# Antibody Fv against small ribosomal subunit protein uS10

The starting design is an antibody Fv that lies across the strands, a loop and one helix of small ribosomal subunit protein uS10.

Target: MDNQNIRIRLKAYDHRVLDNSTKEIVNTAKRTGARVRGPIPLPTHIEKFTVNRSPHVDKKSREQFEIRTHRRLLDIVEPTPQTVDALMKLDLAAGVDVEIKL

Starting design: VH: EVQLVESGGGLVQPGGSLRLSCAASGFGSDDSTSNWVRQAPGKGLEWVGEINSQKFDYTTHYAESVKGRFTISRDDSKNSLYLQMNSLKTEDTAVYYCARIIVIDDDDDWDEPALFPWGQGTTVTVSS VL: DIVMTQTPLSLSVTPGQPASISCKSSQSLDFFDPDFALNWVLQKPGQSPQRLIYEVSNLDSGVPDRFSGSGSGTDFTLKISRVEAEDVGVYYCMQLLMPRTFGQGTKLEIK

The two are predicted to dock like this:
């Protein structure tokens, strides 16, 4: 359907790479005649882990690490056939996970 | 001490204009969205709009009920948020709050907690 | 816009008894994965609103563990296992997709 909105969620561990890829999608949509709603930042997902520095050494030497997943949401409004084609051909940076809902 | 303080409320006639301010103090994260939320007397909360940080080009979004009449801006050098209200209607009568709703924690302050303060509110009355 | 519908709109509860508030969205809040953009906000009498629960089920700092949140898709629930006098106020669900919207609120009172 030519006037169906496209919703895109982007995730990455590196927010700089994420925002560069988000900008590239926005520019591609605009160049093909679509309008863009967003980018909307979503809350950062934080996972915390405690690990031993050595599996056979004193537990007092444990360290705590975090994994942060940054998330962005885009709505592409009034996409054209050129918009869909260009987005399907877009080569985004490694480490960016893109999920698309039509 | 973490605070958001609204000011600029008052009594105004329909069709008039008013500018609200929200001053922030006591917290350091700058990658948040800044929001205006209102509450009409005896009614529930209504989101009015938001402005994103410089990282997102200060983009704004508005509730349909205020679109075209209200403008949100921010001045990061003064740690301040503004709401310009034009063409006011009696339905705009409410307590107006500024609030942080989403904080984007993009590194470097792992020990600093995310803060989601709401101001005390400022009252706007639109009446003949 | 996503409409958030709360039930009941008013609760009167004897201290020590449980309470349950339902929030239903007009569209699913799941976006590709079980990532949820739903918060609960409490406004105590004469006070400004404050965040209570974020991302469906995570208690904000300082919130007693007698509060809990659950749900997915379109159906979300706030529960208080034993209501105390300090819990009096109006509870709102809020979805964080654009545009952001609140439920109508549920007023909790003590019998």
């Amino acid at each position: 359907m030519d006037n169906q909105n496209i919703r895109i969620r982007l995730k990455a561990y590196d927010h700089r790479v994420l925002d560069n890829s988000t900008k590239e999608i926005v520019n591609t949509a605009k160049r093909t005649g679509a309008r863009v709603r967003g980018p909307i930042p979503l809350p950062t997902h934080i996972e915390k882990f405690t690990v031993n520095r050595s599996p056979h050494v004193d537990k007092k030497s444990r360290e705590q690490f975090e994994i942060r997943t940054h998330r962005r949401l885009l709505d592409i409004v009034e996409p054209t056939p050129q918009t869909v084609d260009a987005l399907m051909k877009l080569d985004l940076a490694a480490g960016v996970d893109v999920e698309i809902k039509l | 001490e973490v605070q958001l303080v609204e000011s600029g409320g008052g009594l105004v006639q329909p069709g008039g204009s008013l500018r609200l301010s929200c001053a922030a103090s006591g917290f350091g994260s700058d990658d948040s969205t800044s929001n205006w939320v209102r509450q009409a007397p005896g009614k529930g909360l209504e989101w009015v709009g938001e402005i994103n940080s410089q990282k997102f080009d200060y983009t704004t979004h508005y509730a349909e009920s205020v679109k075209g009449r209200f403008t949100i801006s921010r001045d990061d050098s003064k740690n301040s948020l503004y709401l310009q209200m034009n063409s006011l209607k009696t339905e705009d009568t409410a307590v107006y709050y500024c609030a942080r709703i989403i904080v984007i924690d993009d590194d470097d302050d792992w020990d600093e907690p995310a803060l989601f303060p709401w101001g005390q509110g400022t009252t706007v009355t639109v009446s003949s | 816009d996503i409409v958030m519908t709360q039930t009941p709109l008013s609760l009167s509860v004897t201290p020590g008894q449980p309470a349950s508030i339902s929030c239903k969205s007009s569209q699913s809040l799941d976006f590709f994965d079980p990532d949820f953009a739903l918060n609960w906000v409490l406004q105590k009498p004469g006070q400004s609103p404050q965040r209570l629960i974020y991302e469906v089920s995570n208690l904000d700092s300082g919130v007693p563990d007698r509060f809990s949140g659950s749900g997915s898709g379109t159906d979300f629930t706030l529960k208080i296992s034993r209501v105390e006098a300090e819990d009096v106020g109006v509870y709102y669900c809020m979805q964080l997709l654009m545009p952001r919207t609140f439920g109508q609120g549920t007023k909790l009172e003590i019998k």

All structures and binding changes here are computed predictions, not observations. Numbering is sequential along each chain. Binder residues are marked VH or VL; unmarked residues are the target's.

VH F56, VH I104 and VL M98 cover the target loop from P39 to P41. VH D105 and VH D106 form salt bridges with R68 and R72 respectively, while VH K55 pairs with D19. VL F31 and VL F32 rest on the strands around R9.

1. This mutant changes F to R at VH position 56, F to Y at VL position 32 and R to V at VL position 100. The first phenylalanine contacts P39, P41 and R72, the second R9, E99 and K101; the arginine grazes I40. Computed binding goes down. The model finds no reliable pose, so contacts cannot explain the loss.

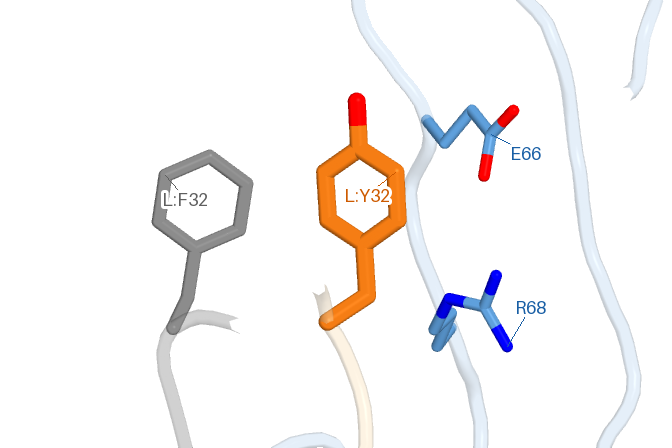
F to Y at VL position 32 is shown with target E66 and R68, the old side chain gray, the new orange and target residues blue. Dashes in these pictures mark polar contacts in a single prediction; some don't hold up in repeat predictions, and the text doesn't count them.

2. The substitutions are F to Y at VH position 56, D to H at VH position 106 and D to Y at VL position 33. The phenylalanine covers the loop prolines, and the aspartates pair with R72 and K11 respectively. The modelled interaction gets weaker. The pose is again uncertain, though removing two acids from beside a basic surface plausibly hurts.

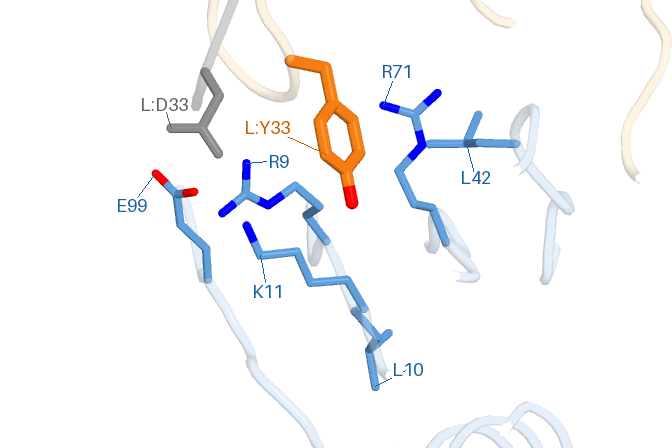
D to Y at VL position 33 appears with target R9, K11 and R71.

3. Here D goes to P at VH position 109, W to E at VH position 110 and A to L at VL position 37. Only the tryptophan has steady contacts, with E66 and R68. Computed binding goes up sharply, and this becomes the working design. The proline lies against T44, I46 and R68, the glutamate touches I46 and pairs with K48, and the leucine meets L73. Together these probably outweigh the glutamate's repulsion from E66.

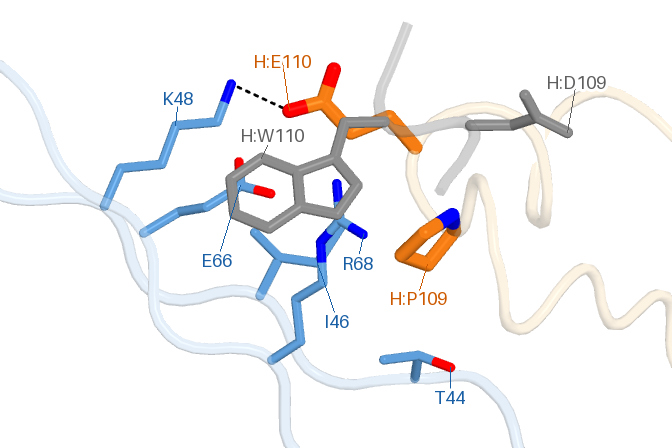
D to P at VH position 109 and W to E at VH position 110 appear with target I46, K48 and R68.

4. VH changes D to V at position 31, N to Y at 52, D to N at 106 and E to I at 110. In order, the old residues graze P41, hydrogen-bond to the P39 backbone, pair with R72 and pair with K48. The set is predicted to weaken binding. The Fv sits differently, with the tyrosine on P41, and both salt bridges are gone, a likely cost.

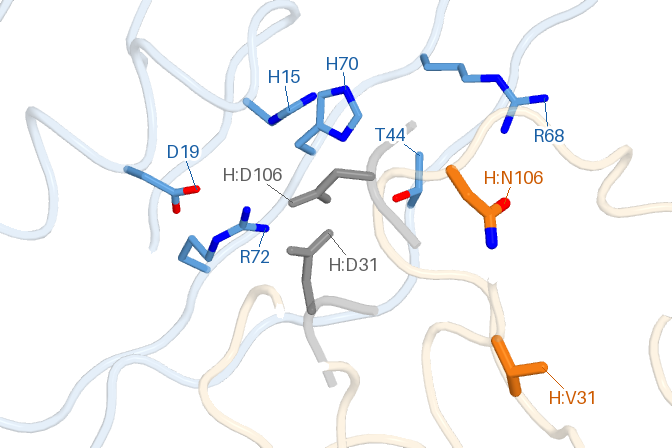
D to N at VH position 106 and D to V at VH position 31 appear with target H15, R68 and R72.

5. VH takes N to W at position 52 and P to Q at 109; VL takes L to F at 96 and P to D at 99. The VH residues contact the P39 backbone and the I46 patch; the VL residues brush I40 and R37. This mutant is far inferior by the score. The tryptophan spreads over G38 to P41, but the glutamine makes only glancing contacts. Lost proline packing and added bulk beside the loop may both contribute.

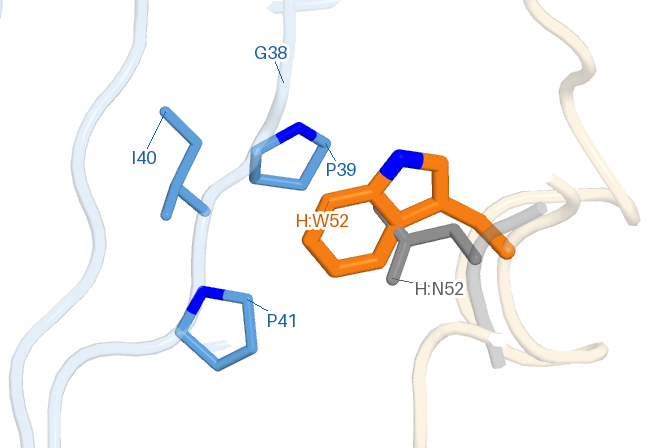
N to W at VH position 52 appears with target G38 to P41.

6. This mutant has E to Y at VH position 112, D to Y at VL position 33 and R to I at VL position 100. The acids hydrogen-bond with T44 and R9 respectively, and the arginine skims I40. Computed binding holds about level, and the working design stays. Those hydrogen bonds disappear, perhaps offset by gains such as a salt bridge between VL D1 and R37.

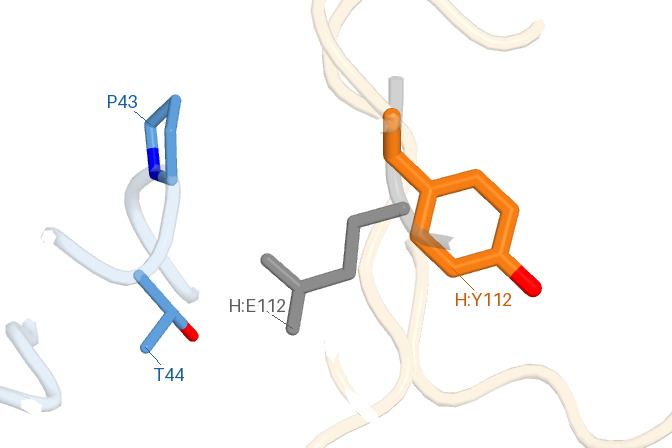
E to Y at VH position 112 appears with target P43 and T44.

7. The substitutions are D to Y at VH position 106, S to Q at VL position 28 and M to D at VL position 98. The aspartate pairs with R72, the serine has no steady contact, and the methionine lies on R37 and I40. The modelled interaction gets much weaker. The tyrosine hydrogen-bonds to D19 and R72, while VL D98 keeps R37 but loses I40. Giving up a charge pair and a hydrophobic contact is the likely cause.

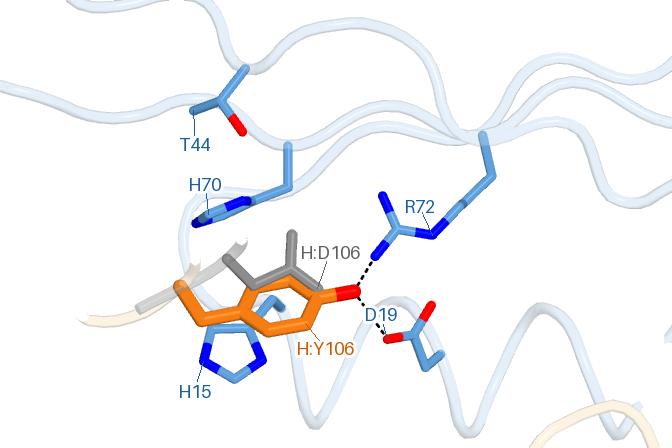
D to Y at VH position 106 appears with target H15, D19, H70 and R72.

8. VH changes K to I at position 55 and I to N at 104; VL changes L to I at 96 and M to I at 98. The lysine pairs with D19 but sits near R72, the isoleucine covers P41 and L42, and both VL residues lie by I40. The combination is predicted to strengthen binding and becomes the working design. The pose shifts: VH N104 hydrogen-bonds with T44, R68 and H70, and VH D57 pairs with K23. These bonds may help, as may ending the repulsion from R72.

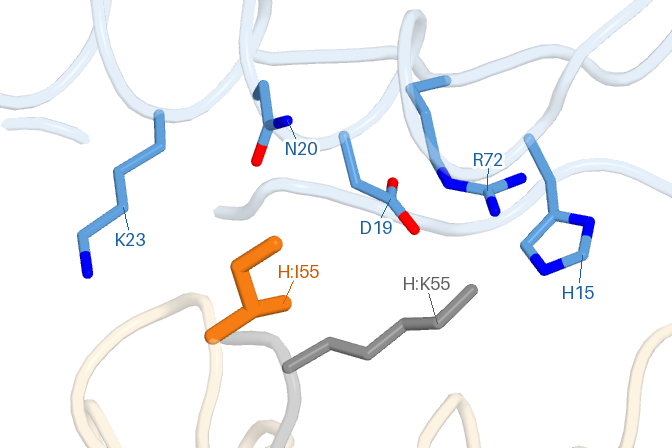
K to I at VH position 55 appears with target D19, K23 and R72.

9. VH takes N to L at position 52, Q to E at 54 and P to G at 113. The asparagine bonds to the P39 backbone, the glutamine has no steady partner, and the proline meets P43 and T44. The score is essentially unchanged, and nothing is carried forward. The leucine and glycine only skim the loop, but new contacts from VH N104 to H15 and D19 may compensate.

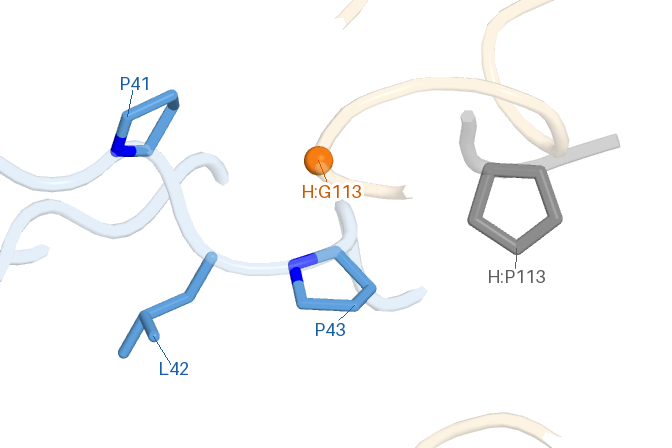
P to G at VH position 113 appears with target P41, L42 and P43.

10. VL changes F to H at position 32, P to K at 34 and I to D at 98. The phenylalanine spans R7 to R9, L73 and E99 to K101; the proline grazes R71; the isoleucine covers R37 and I40. This mutant is much less likely to bind, by the model. The histidine keeps only the E99 to K101 stretch, the lysine finds no partner, and the aspartate pairs with R37 but leaves I40. The salt bridge apparently cannot replace the lost packing.

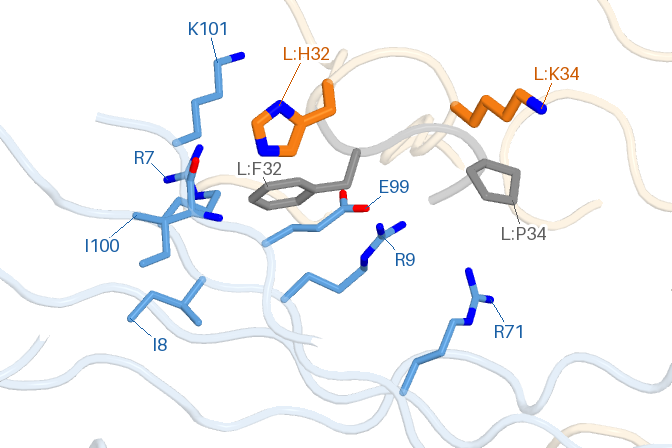
F to H at VL position 32 and P to K at VL position 34 appear with target R9, R71, E99 and K101.

11. Here I goes to F at VH position 55, and I to L at VL positions 96 and 98. The first contacts D19 and K23; the others sit by I40. Predicted binding barely moves, so the working design stands. The phenylalanine adds N20 and the leucines stay by I40, suggesting that these sites accept several hydrophobic shapes.

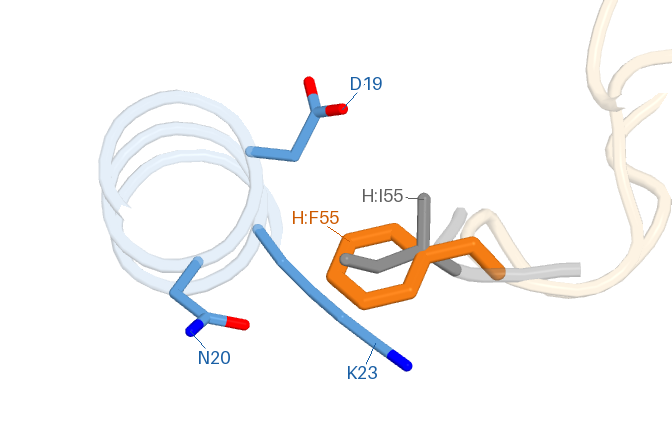
I to F at VH position 55 appears with target D19, N20 and K23.

12. This mutant combines N to Y at VH position 104, P to G at VH position 113 and I to L at VL positions 96 and 98. The asparagine bonds with T44, R68 and H70, the proline rests on P43, and the isoleucines adjoin I40. The modelled interaction is about as strong, and the set is not kept. The tyrosine lies against H15 and H70, possibly balancing the lost hydrogen bonds.

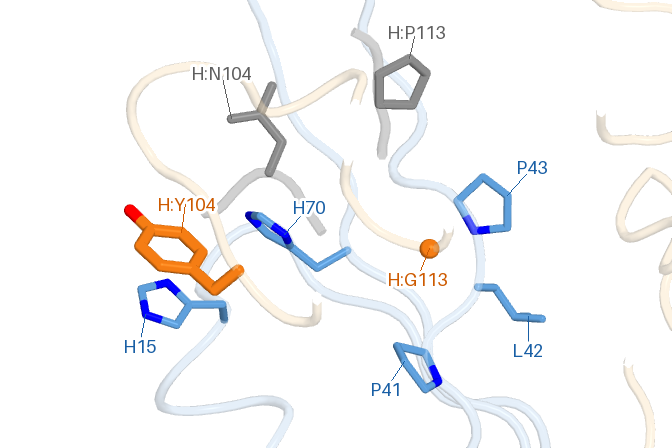
N to Y at VH position 104 and P to G at VH position 113 appear with target H15, P43 and H70.

13. The substitutions are T to Y at VH position 33, N to L at VH position 52 and P to D at VL position 34. The threonine brushes P41, the asparagine bonds to the P39 backbone, and the proline grazes R71. Computed binding goes up slightly, making this the working design. The tyrosine covers P41, the leucine covers P39, and the aspartate pairs with R9 and K11. Both the nonpolar packing and the charge match probably help, though some contacts elsewhere are lost.

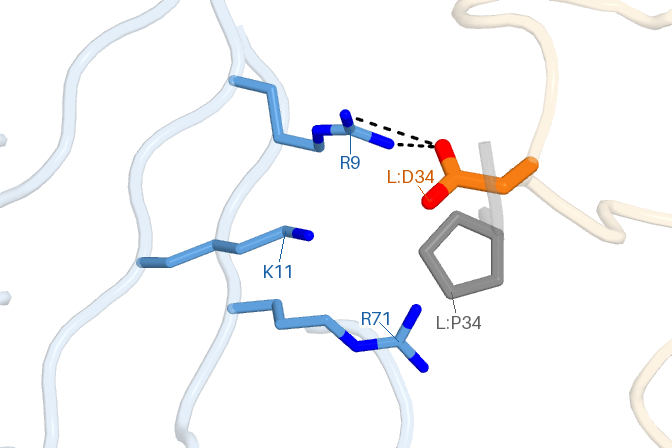
P to D at VL position 34 appears with target R9, K11 and R71.

14. VH takes D to S at position 30 and N to D at 104; VL takes D to Q at 30 and F to Y at 31. The old aspartates make little or no contact, the asparagine bonds to D19 and R72, and the phenylalanine covers R7, L73 and D75. The mutant is inferior by the score. The tyrosine adds a hydrogen bond to D75, and VH D104 pairs with R72 but sits near D19, a repulsion that may outweigh those gains.

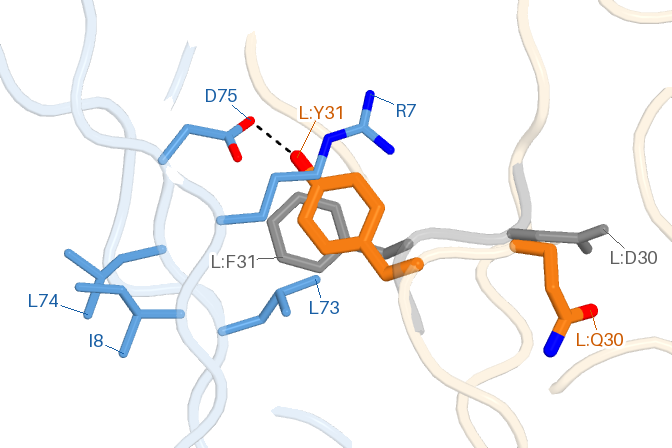
F to Y at VL position 31 and D to Q at VL position 30 appear with target R7, L73 and D75.

The best design is mutant 13, which also carries the substitutions of mutants 3 and 8. Its interface is confidently modelled, and its predicted binding is far stronger than the starting design's.

Final design: VH: EVQLVESGGGLVQPGGSLRLSCAASGFGSDDSYSNWVRQAPGKGLEWVGEILSQIFDYTTHYAESVKGRFTISRDDSKNSLYLQMNSLKTEDTAVYYCARIIVNDDDDPEDEPALFPWGQGTTVTVSS VL: DIVMTQTPLSLSVTPGQPASISCKSSQSLDFFDDDFLLNWVLQKPGQSPQRLIYEVSNLDSGVPDRFSGSGSGTDFTLKISRVEAEDVGVYYCMQILIPRTFGQGTKLEIK

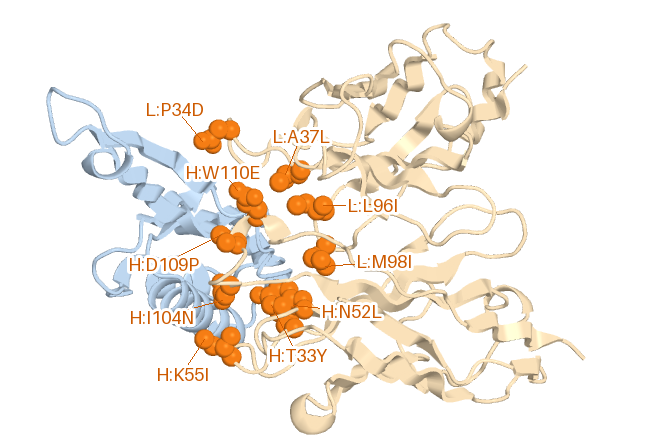
The final complex shows the target in pale blue and the binder in pale orange, with side chains that differ from the start as orange spheres.

Because substitutions come in groups, preferences at single positions are inferences. The predictions favor nonpolar cover for the target's P39 to P41 loop: VH Y33, VH L52, and isoleucine or leucine at VL 96 and 98. On the strands they favor packing by VL F31, VL F32, VL L37 and VH P109, and on the helix VH F56 with a hydrophobic residue at VH 55.

They also favor acids facing the target's bases: VL D34 at R9 and K11, VH D57 at K23, VH E110 at K48, and VH D106 at R72 or, in the final pose, R16. Neutral asparagine or tyrosine suits VH 104, near both D19 and R72. The changes to avoid, by the model, are aspartate at VL 98, large aromatics at VH 52, and replacement of VH F56, VH D106 or VL F32.